Side-chain changes in a nanobody designed against a periplasmic mercury-binding protein

This site on the periplasmic mercury ion-binding protein of Psychromonas presents hydrophobic side chains alongside acidic, basic and small polar ones. A binder must cover the former while finding partners for any polar groups it shields from water. All structures and outcomes described here are computed predictions of the interface, not measurements.

Target: MKKIFIILSLLMMANISLAAEQTVSLNVPTMTCPVCPFTVEKALKGVDGVISADVSFVGKMAKVTFDDQKITAAALTAATKNAGYPSTLKN

Starting nanobody: QVQLVESGGGLVQAGGSLRLSCAASGLTGSFDSAGWFRQAPGKEREFVAAINWDGDTHYADSVKGRFTISRDNSKNTQYLQMNSLKPEDTAVYYCAADKRVTSGSGRFETYWGQGTQVTVSS

A model of the two together, with the target as the first chain:
């Protein structure tokens, strides 16, 4: 009885954790220099709730995974804009 | 070793078309982003087109509506279809690609081809 109850609780927590993450893509056309991706990455990773940020110079793009219970995609575009790299959300 | 090799360049009359190809070798998996840049004599290298891992595309304003980028991940090859060519399109065209480094830092390594000449005569 006690061991079955613990196993059920662990399964519920794992499922909730997986549902909290979202991944979005940002178009960042103003990244015209080879070091620009570092600035964009730093700006995105500085937002509390960002889990990962993959920034491509060739692609002019950032792929961001975040906790959607902490932040929204608007916080991401604000962060890149404040760093000097205005971005737009793409769905 | 990862290598990008361009092909399909040449001489074409204004209003004509060319299709550039860029084949990758020595890569495990696919590039995350692929693109084309060009450099005309006496000018800096400029962005032409890109295609991302999700299929989204970007173009320089000077080529929008005339150029189309695409990729075939099964062949590790990207393509640039160039239509309605103008003498101003004359340049060395370089393919480029980004591959994510496994460090988890969100960093990409950029690879460049050796370039292919495109000459558009009036």
């Amino acid at each position: 009885m006690k061991k079955i109850f613990i196993i059920l609780s662990l399964l519920m927590m794992a499922n909730i954790s997986l549902a909290a993450e979202q991944t979005v893509s940002l178009n960042v056309p103003t990244m015209t220099c080879p070091v620009c991706p570092f600035t964009v990455e730093k700006a995105l990773k500085g937002v509390d709730g960002v889990i990962s940020a993959d920034v491509s110079f060739v692609g002019k793009m950032a792929k961001v995974t975040f906790d959607d219970q902490k932040i929204t995609a608007a916080a991401l575009t604000a962060a890149t804009k404040n760093a000097g790299y205005p971005s737009t959300l793409k769905n | 070793q990862v290598q990008l090799v361009e092909s399909g360049g040449g001489l074409v009359q204004a209003g004509g078309s060319l299709r550039l190809s860029c084949a990758a070798s020595g890569l495990t998996g696919s590039f995350d982003s692929a693109g084309w840049f060009r450099q005309a004599p006496g000018k800096e290298r400029e962005f032409v087109a890109a295609i991302n891992w999700d299929g989204d595309t970007h173009y320089a304003d000077s080529v929008k509506g005339r150029f189309t980028i695409s990729r075939d991940n099964s062949k590790n090859t990207q393509y640039l279809q160039m239509n309605s060519l103008k003498p101003e399109d004359t340049a060395v065209y370089y393919c480029a690609a980004d591959k994510r480094v496994t460090s988890g830092s969100g960093r990409f390594e950029t690879y460049w081809g050796q370039g292919t000449q495109v000459t558009v005569s009036s």

Numbering is sequential along each chain rather than by an antibody scheme. All mutations are in the binder and are made on the parent, the best design so far.

1. F108V alters a CDR3 phenylalanine that lies against the target's D54, V55 and S56 strand. The variant is predicted to engage the target less strongly than the parent. It has no reliably modelled pose; valine is probably too small to cover the strand.

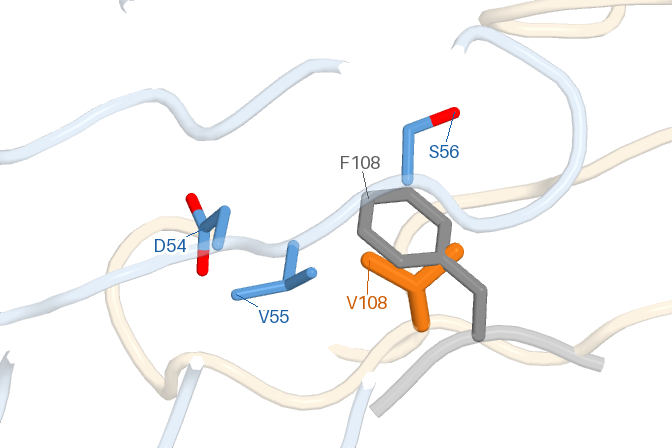
F108V beside target D54, V55 and S56, with the old side chain gray, the new one orange and target residues blue. In every panel, a dashed line is a polar contact in that particular model; only those that persist from model to model count as bonds in the text.

2. F108S replaces the same ring with a small polar group. The mutation compromises predicted affinity, again leaving the pose uncertain. Since hydrophobic and polar replacements both fall short, the ring's broad surface probably matters.

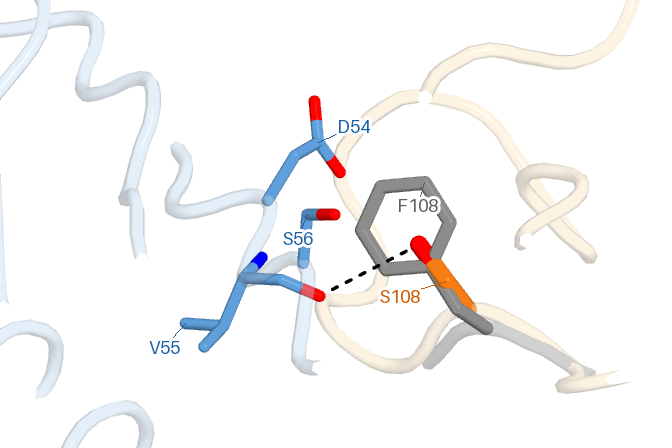
F108S beside target D54, V55 and S56.

3. A97I enlarges a CDR3 residue that only grazes target V58. Predicted binding moves upward, and A97I is carried forward. Isoleucine also makes little contact with V58, and binder D56 loses its salt bridge to target K90, so the contacts do not explain the gain.

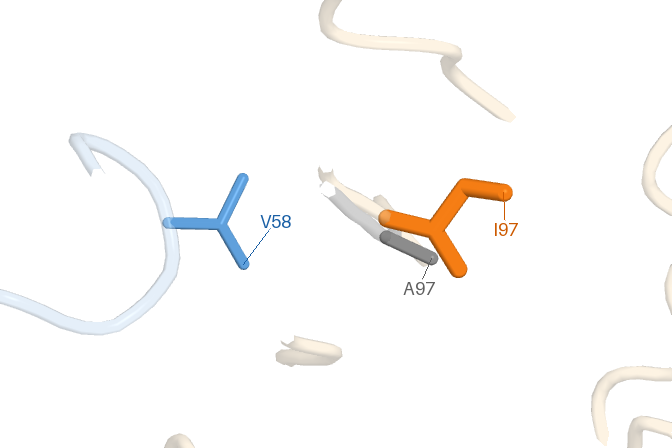
A97I beside target V58.

4. N52E changes a CDR2 asparagine that hydrogen-bonds to the backbone of target G59 and rests against G59 and M61. This is a large loss for modelled binding, with no dependable pose. Glutamate is longer, charged and unable to donate a side-chain hydrogen bond, which may all count against it so close to the backbone.

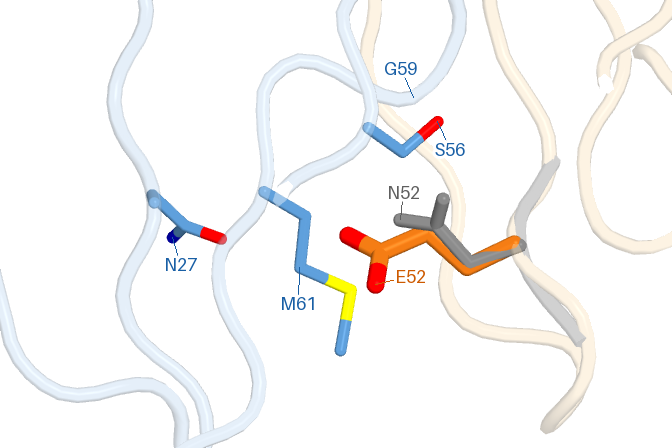
N52E, overlaid on the parent's pose, with target N27, S56, G59 and M61.

5. D56Q neutralizes a CDR2 aspartate lying against target K90. The variant is expected to bind less strongly than the parent, and its placement is uncertain. Even without a salt bridge in the parent, a negative charge near this lysine may help.

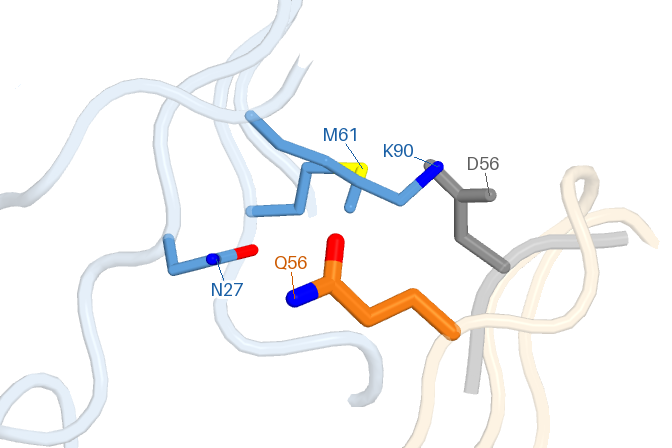
D56Q beside target N27, M61 and K90.

6. W53R replaces a CDR2 tryptophan that contacts target S56 and K63. The mutation sharply lowers predicted affinity, and no convincing pose emerges. The likely costs are the loss of a flat packing surface and a new positive charge near K63.

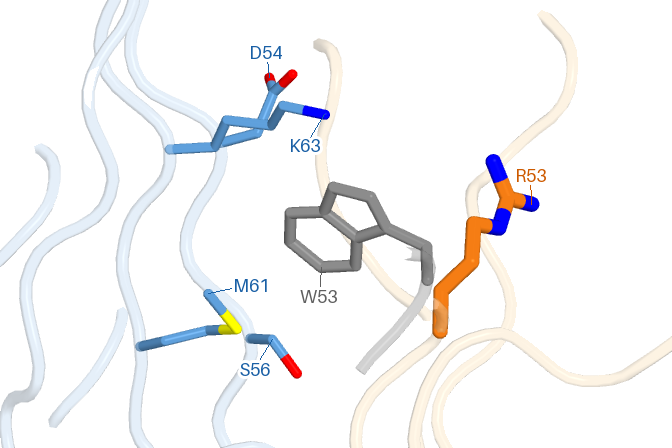
W53R beside target D54, S56, M61 and K63.

7. D54Y/R107I changes binder D54 in CDR2, which skims target S25 and M61, and R107 in CDR3, which contacts target F38. Predicted binding rises steeply, and both mutations are kept. Y54 hydrogen-bonds to target S25 and packs against S25, M61 and K90, while I107 nestles among target P37, F38, E41 and V55. The binder's D56 regains its salt bridge, although its S33 and N52 lose hydrogen bonds. Longer reach at 54 and hydrophobic packing at 107 are both plausible causes, and this design cannot separate them.

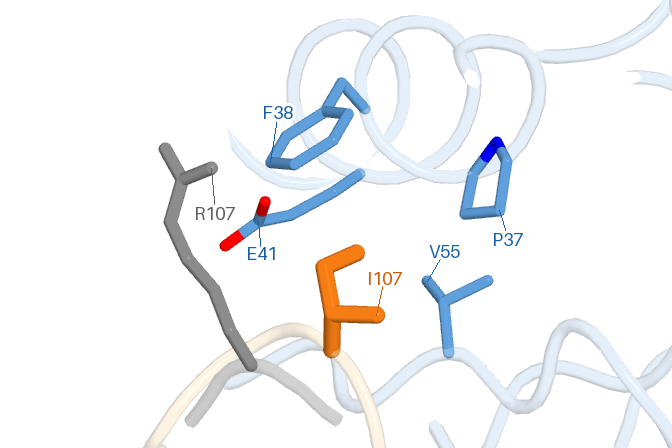
R107I beside target P37, F38, E41 and V55.

8. D98P removes a CDR3 aspartate that hydrogen-bonds to target S56 and to the backbone of F57 and V58. The model shows a major loss for binding and no trustworthy pose. Proline has no side-chain acceptor for those bonds and may also distort CDR3.

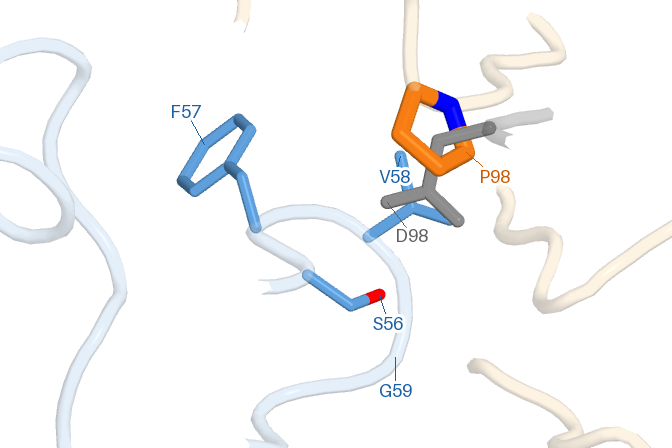
D98P, overlaid on the parent's pose, with target S56, F57, V58 and G59.

9. S33L/I97V alters S33 in CDR1, which rests on target V58, and I97, which only brushes it. The variant is predicted to engage far less strongly than the parent and has no settled pose. Crowding by leucine is a reasonable suspicion, but the mutations are not separated.

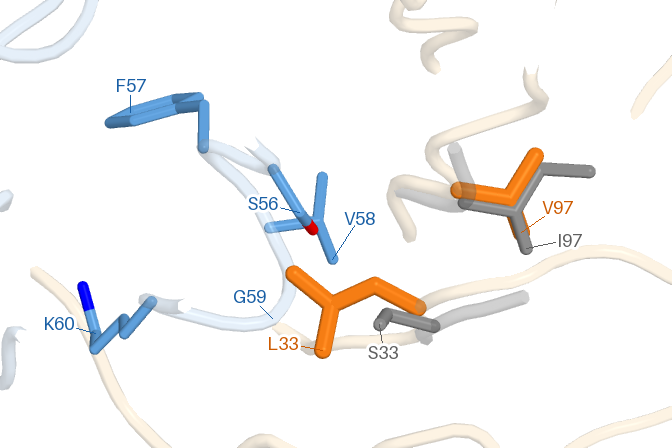
S33L/I97V, overlaid on the parent's pose, with target S56, F57, V58, G59 and K60.

10. D98I puts a hydrophobic residue in place of the aspartate bonded to target S56, F57 and V58. The mutation severely compromises predicted affinity, and the pose is unresolved. Isoleucine lacks proline's ring constraint yet also fares badly, pointing to the lost hydrogen bonds as the shared cause.

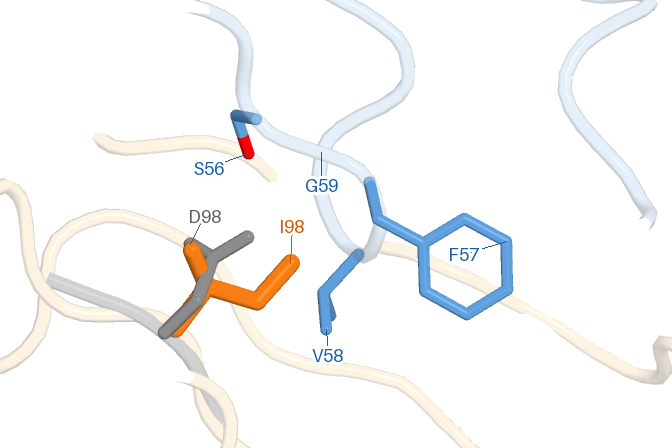
D98I, overlaid on the parent's pose, with target S56, F57, V58 and G59.

11. R100Q changes a CDR3 arginine that forms a salt bridge with target D54 but also lies near the positively charged target K63. Computed binding shifts upward, and R100Q joins the parent. Glutamine hydrogen-bonds to both residues. Its neutral amide donates and accepts, probably suiting these oppositely charged neighbours better than a charge that repels one of them.

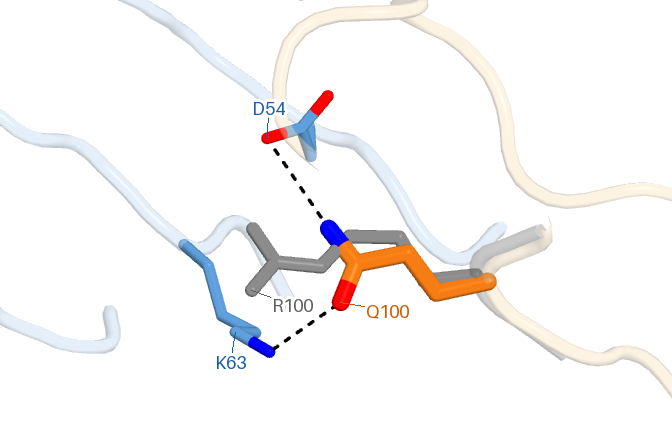
R100Q beside target D54 and K63.

12. I97A restores alanine at a position in marginal contact with target V58. The change is essentially neutral for predicted binding, and the parent keeps I97. Alanine's contact is equally faint, so isoleucine's earlier advantage may depend on the surrounding sequence.

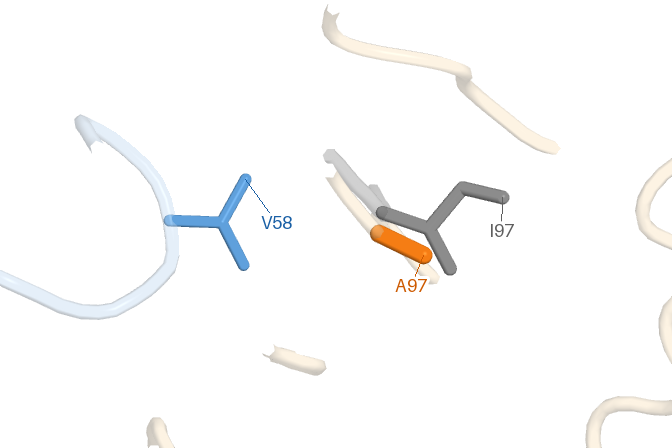
I97A beside target V58.

13. S105V/G106D alters adjacent CDR3 residues whose backbones hydrogen-bond to target D54; G106 also pairs with the backbone of target V55. The variant is expected to bind much less strongly than the parent. V105 makes no stable contact, and D106 brings its charge close to target D54. Binder G104 loses its bond to that residue, and I107 leaves target P37 and F38. Repulsion may displace the loop, though either mutation could contribute.

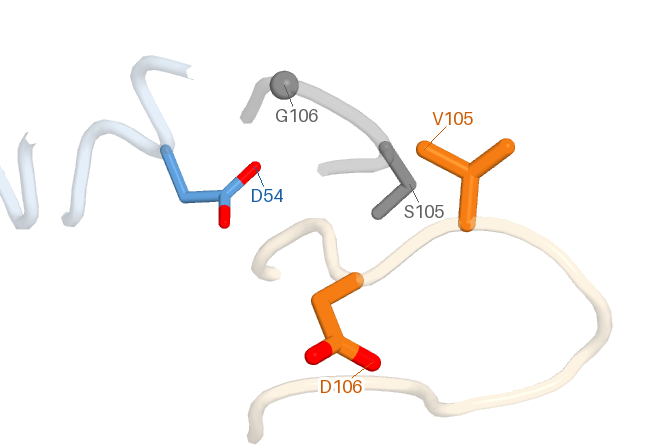
S105V/G106D beside target D54, with the parent overlaid on the new pose.

14. S105V/F108I changes the serine whose backbone bonds to target D54 and the phenylalanine that covers target D54 to S56 and pairs with the V55 backbone. The mutations greatly reduce predicted affinity and leave no credible pose. Losing the ring fits designs 1 and 2, but the share due to S105V is unknown.

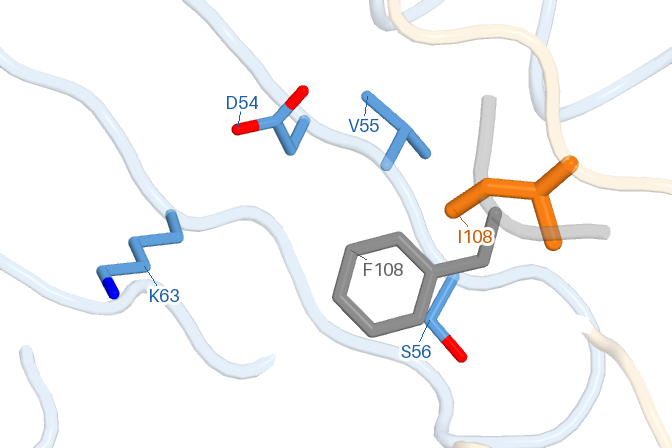
F108I beside target D54, V55, S56 and K63.

15. G106D alone replaces the glycine whose backbone bonds to target D54 and V55. Modelled binding falls steeply. D106 scarcely reaches target D54, binder S105 loses its bond there, and I107 again leaves target P37 and F38. This mutation is thus enough to produce a loss like that of design 13, probably because the loop needs glycine's small size or flexibility, and an acid is a poor neighbour for target D54.

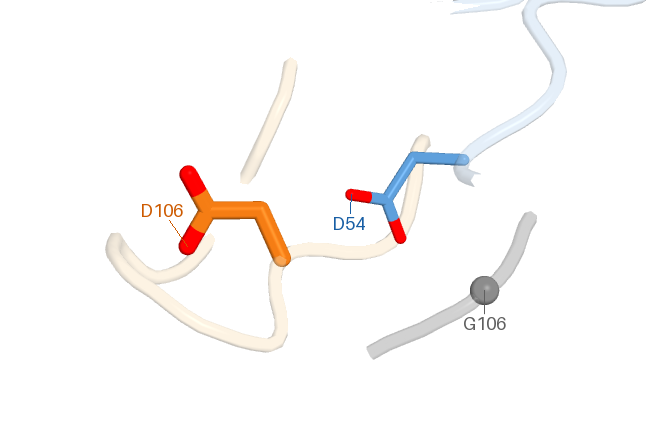
G106D beside target D54, with the parent overlaid on the new pose.

16. S33A/Q100R changes S33, which in this parent hydrogen-bonds to target S56 and touches V58, and Q100, which bonds to target D54 and K63. The pair is a loss for predicted binding. A33 barely meets the target, while R100 recovers its salt bridge along with its unfavorable approach to K63. Design 11 suggests that arginine bears some of the cost; the missing serine hydroxyl may add to it.

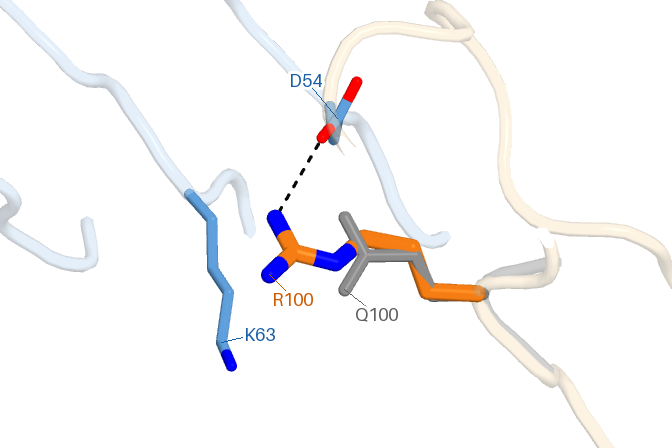
Q100R beside target D54 and K63.

17. Y54W enlarges the CDR2 tyrosine that hydrogen-bonds to target S25 and contacts M61 and K90. The variant is predicted to engage less strongly than the parent. Tryptophan keeps the packing and reaches target N91, but the S25 bond disappears and binder I107 loses contact with target V55. Extra surface apparently does not make up for these losses.

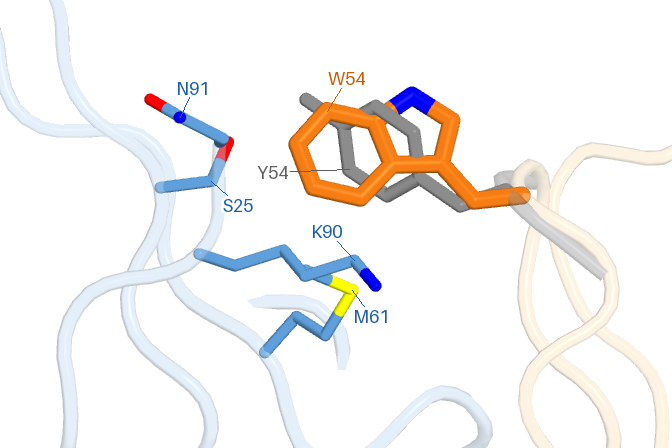
Y54W beside target S25, M61, K90 and N91.

18. Y54E exchanges the same tyrosine, set against target S25, M61 and K90, for a flexible acid. The mutation boosts predicted affinity and is retained. Glutamate preserves the S25 bond and the packing, while binder N52 gains hydrogen bonds to target N27 and the G59 backbone, and W53 gains one to target S25. The position seems to favor an oxygen that reaches S25, which tyrosine and glutamate supply but the shorter aspartate and tryptophan do not. Glutamate's slimmer shape may also let CDR2 settle closer.

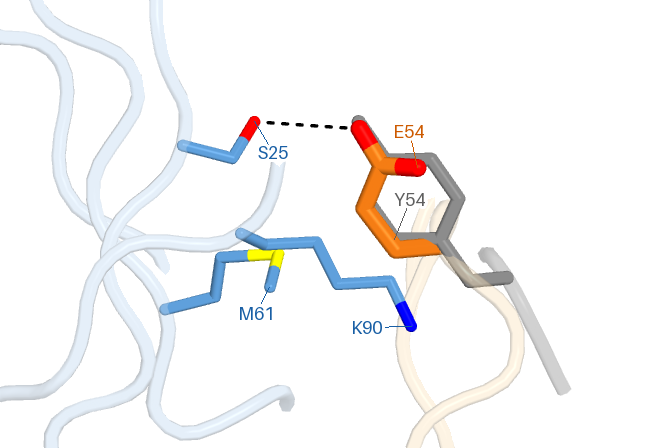
Y54E beside target S25, M61 and K90.

Design 18 is the best overall. It differs from the start by D54E/A97I/R100Q/R107I, and is predicted to bind far better, with a confidently modelled interface.

Final nanobody: QVQLVESGGGLVQAGGSLRLSCAASGLTGSFDSAGWFRQAPGKEREFVAAINWEGDTHYADSVKGRFTISRDNSKNTQYLQMNSLKPEDTAVYYCAIDKQVTSGSGIFETYWGQGTQVTVSS

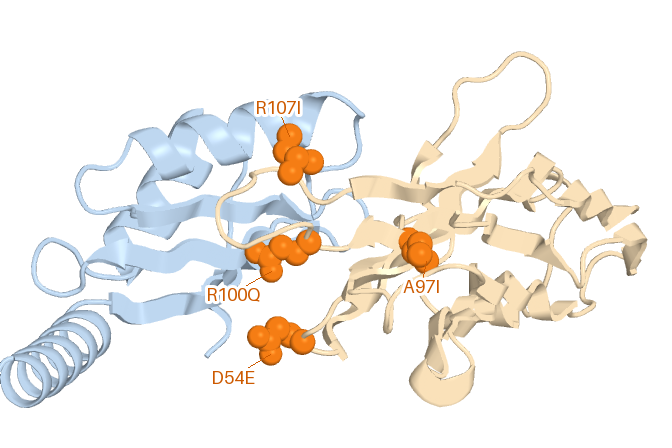
The final complex, with the target pale blue, the binder pale orange and side chains that differ from the start shown as orange spheres.

The predictions favor a binder whose CDR3 follows the target's D54 to V58 segment, with aspartate at 98 for hydrogen bonds, glycine at 106 for close backbone pairing and phenylalanine at 108 to cover the strand. A neutral amide at binder 100 suits target D54 and K63. Isoleucine at binder 107 fits against the target's helix at P37 and F38, although its contribution is not isolated. In CDR2, the models prefer asparagine at 52 against the target's G59 backbone, tryptophan at 53, glutamate at 54 to reach target S25, and aspartate at 56 near target K90. Serine appears the safer choice at binder 33, while position 97 is more permissive. The predictions disfavor positive charge near target K63, negative charge at binder 52 or 106, smaller residues at 108, and hydrophobic replacements that give up hydrogen bonds at 54 or 98.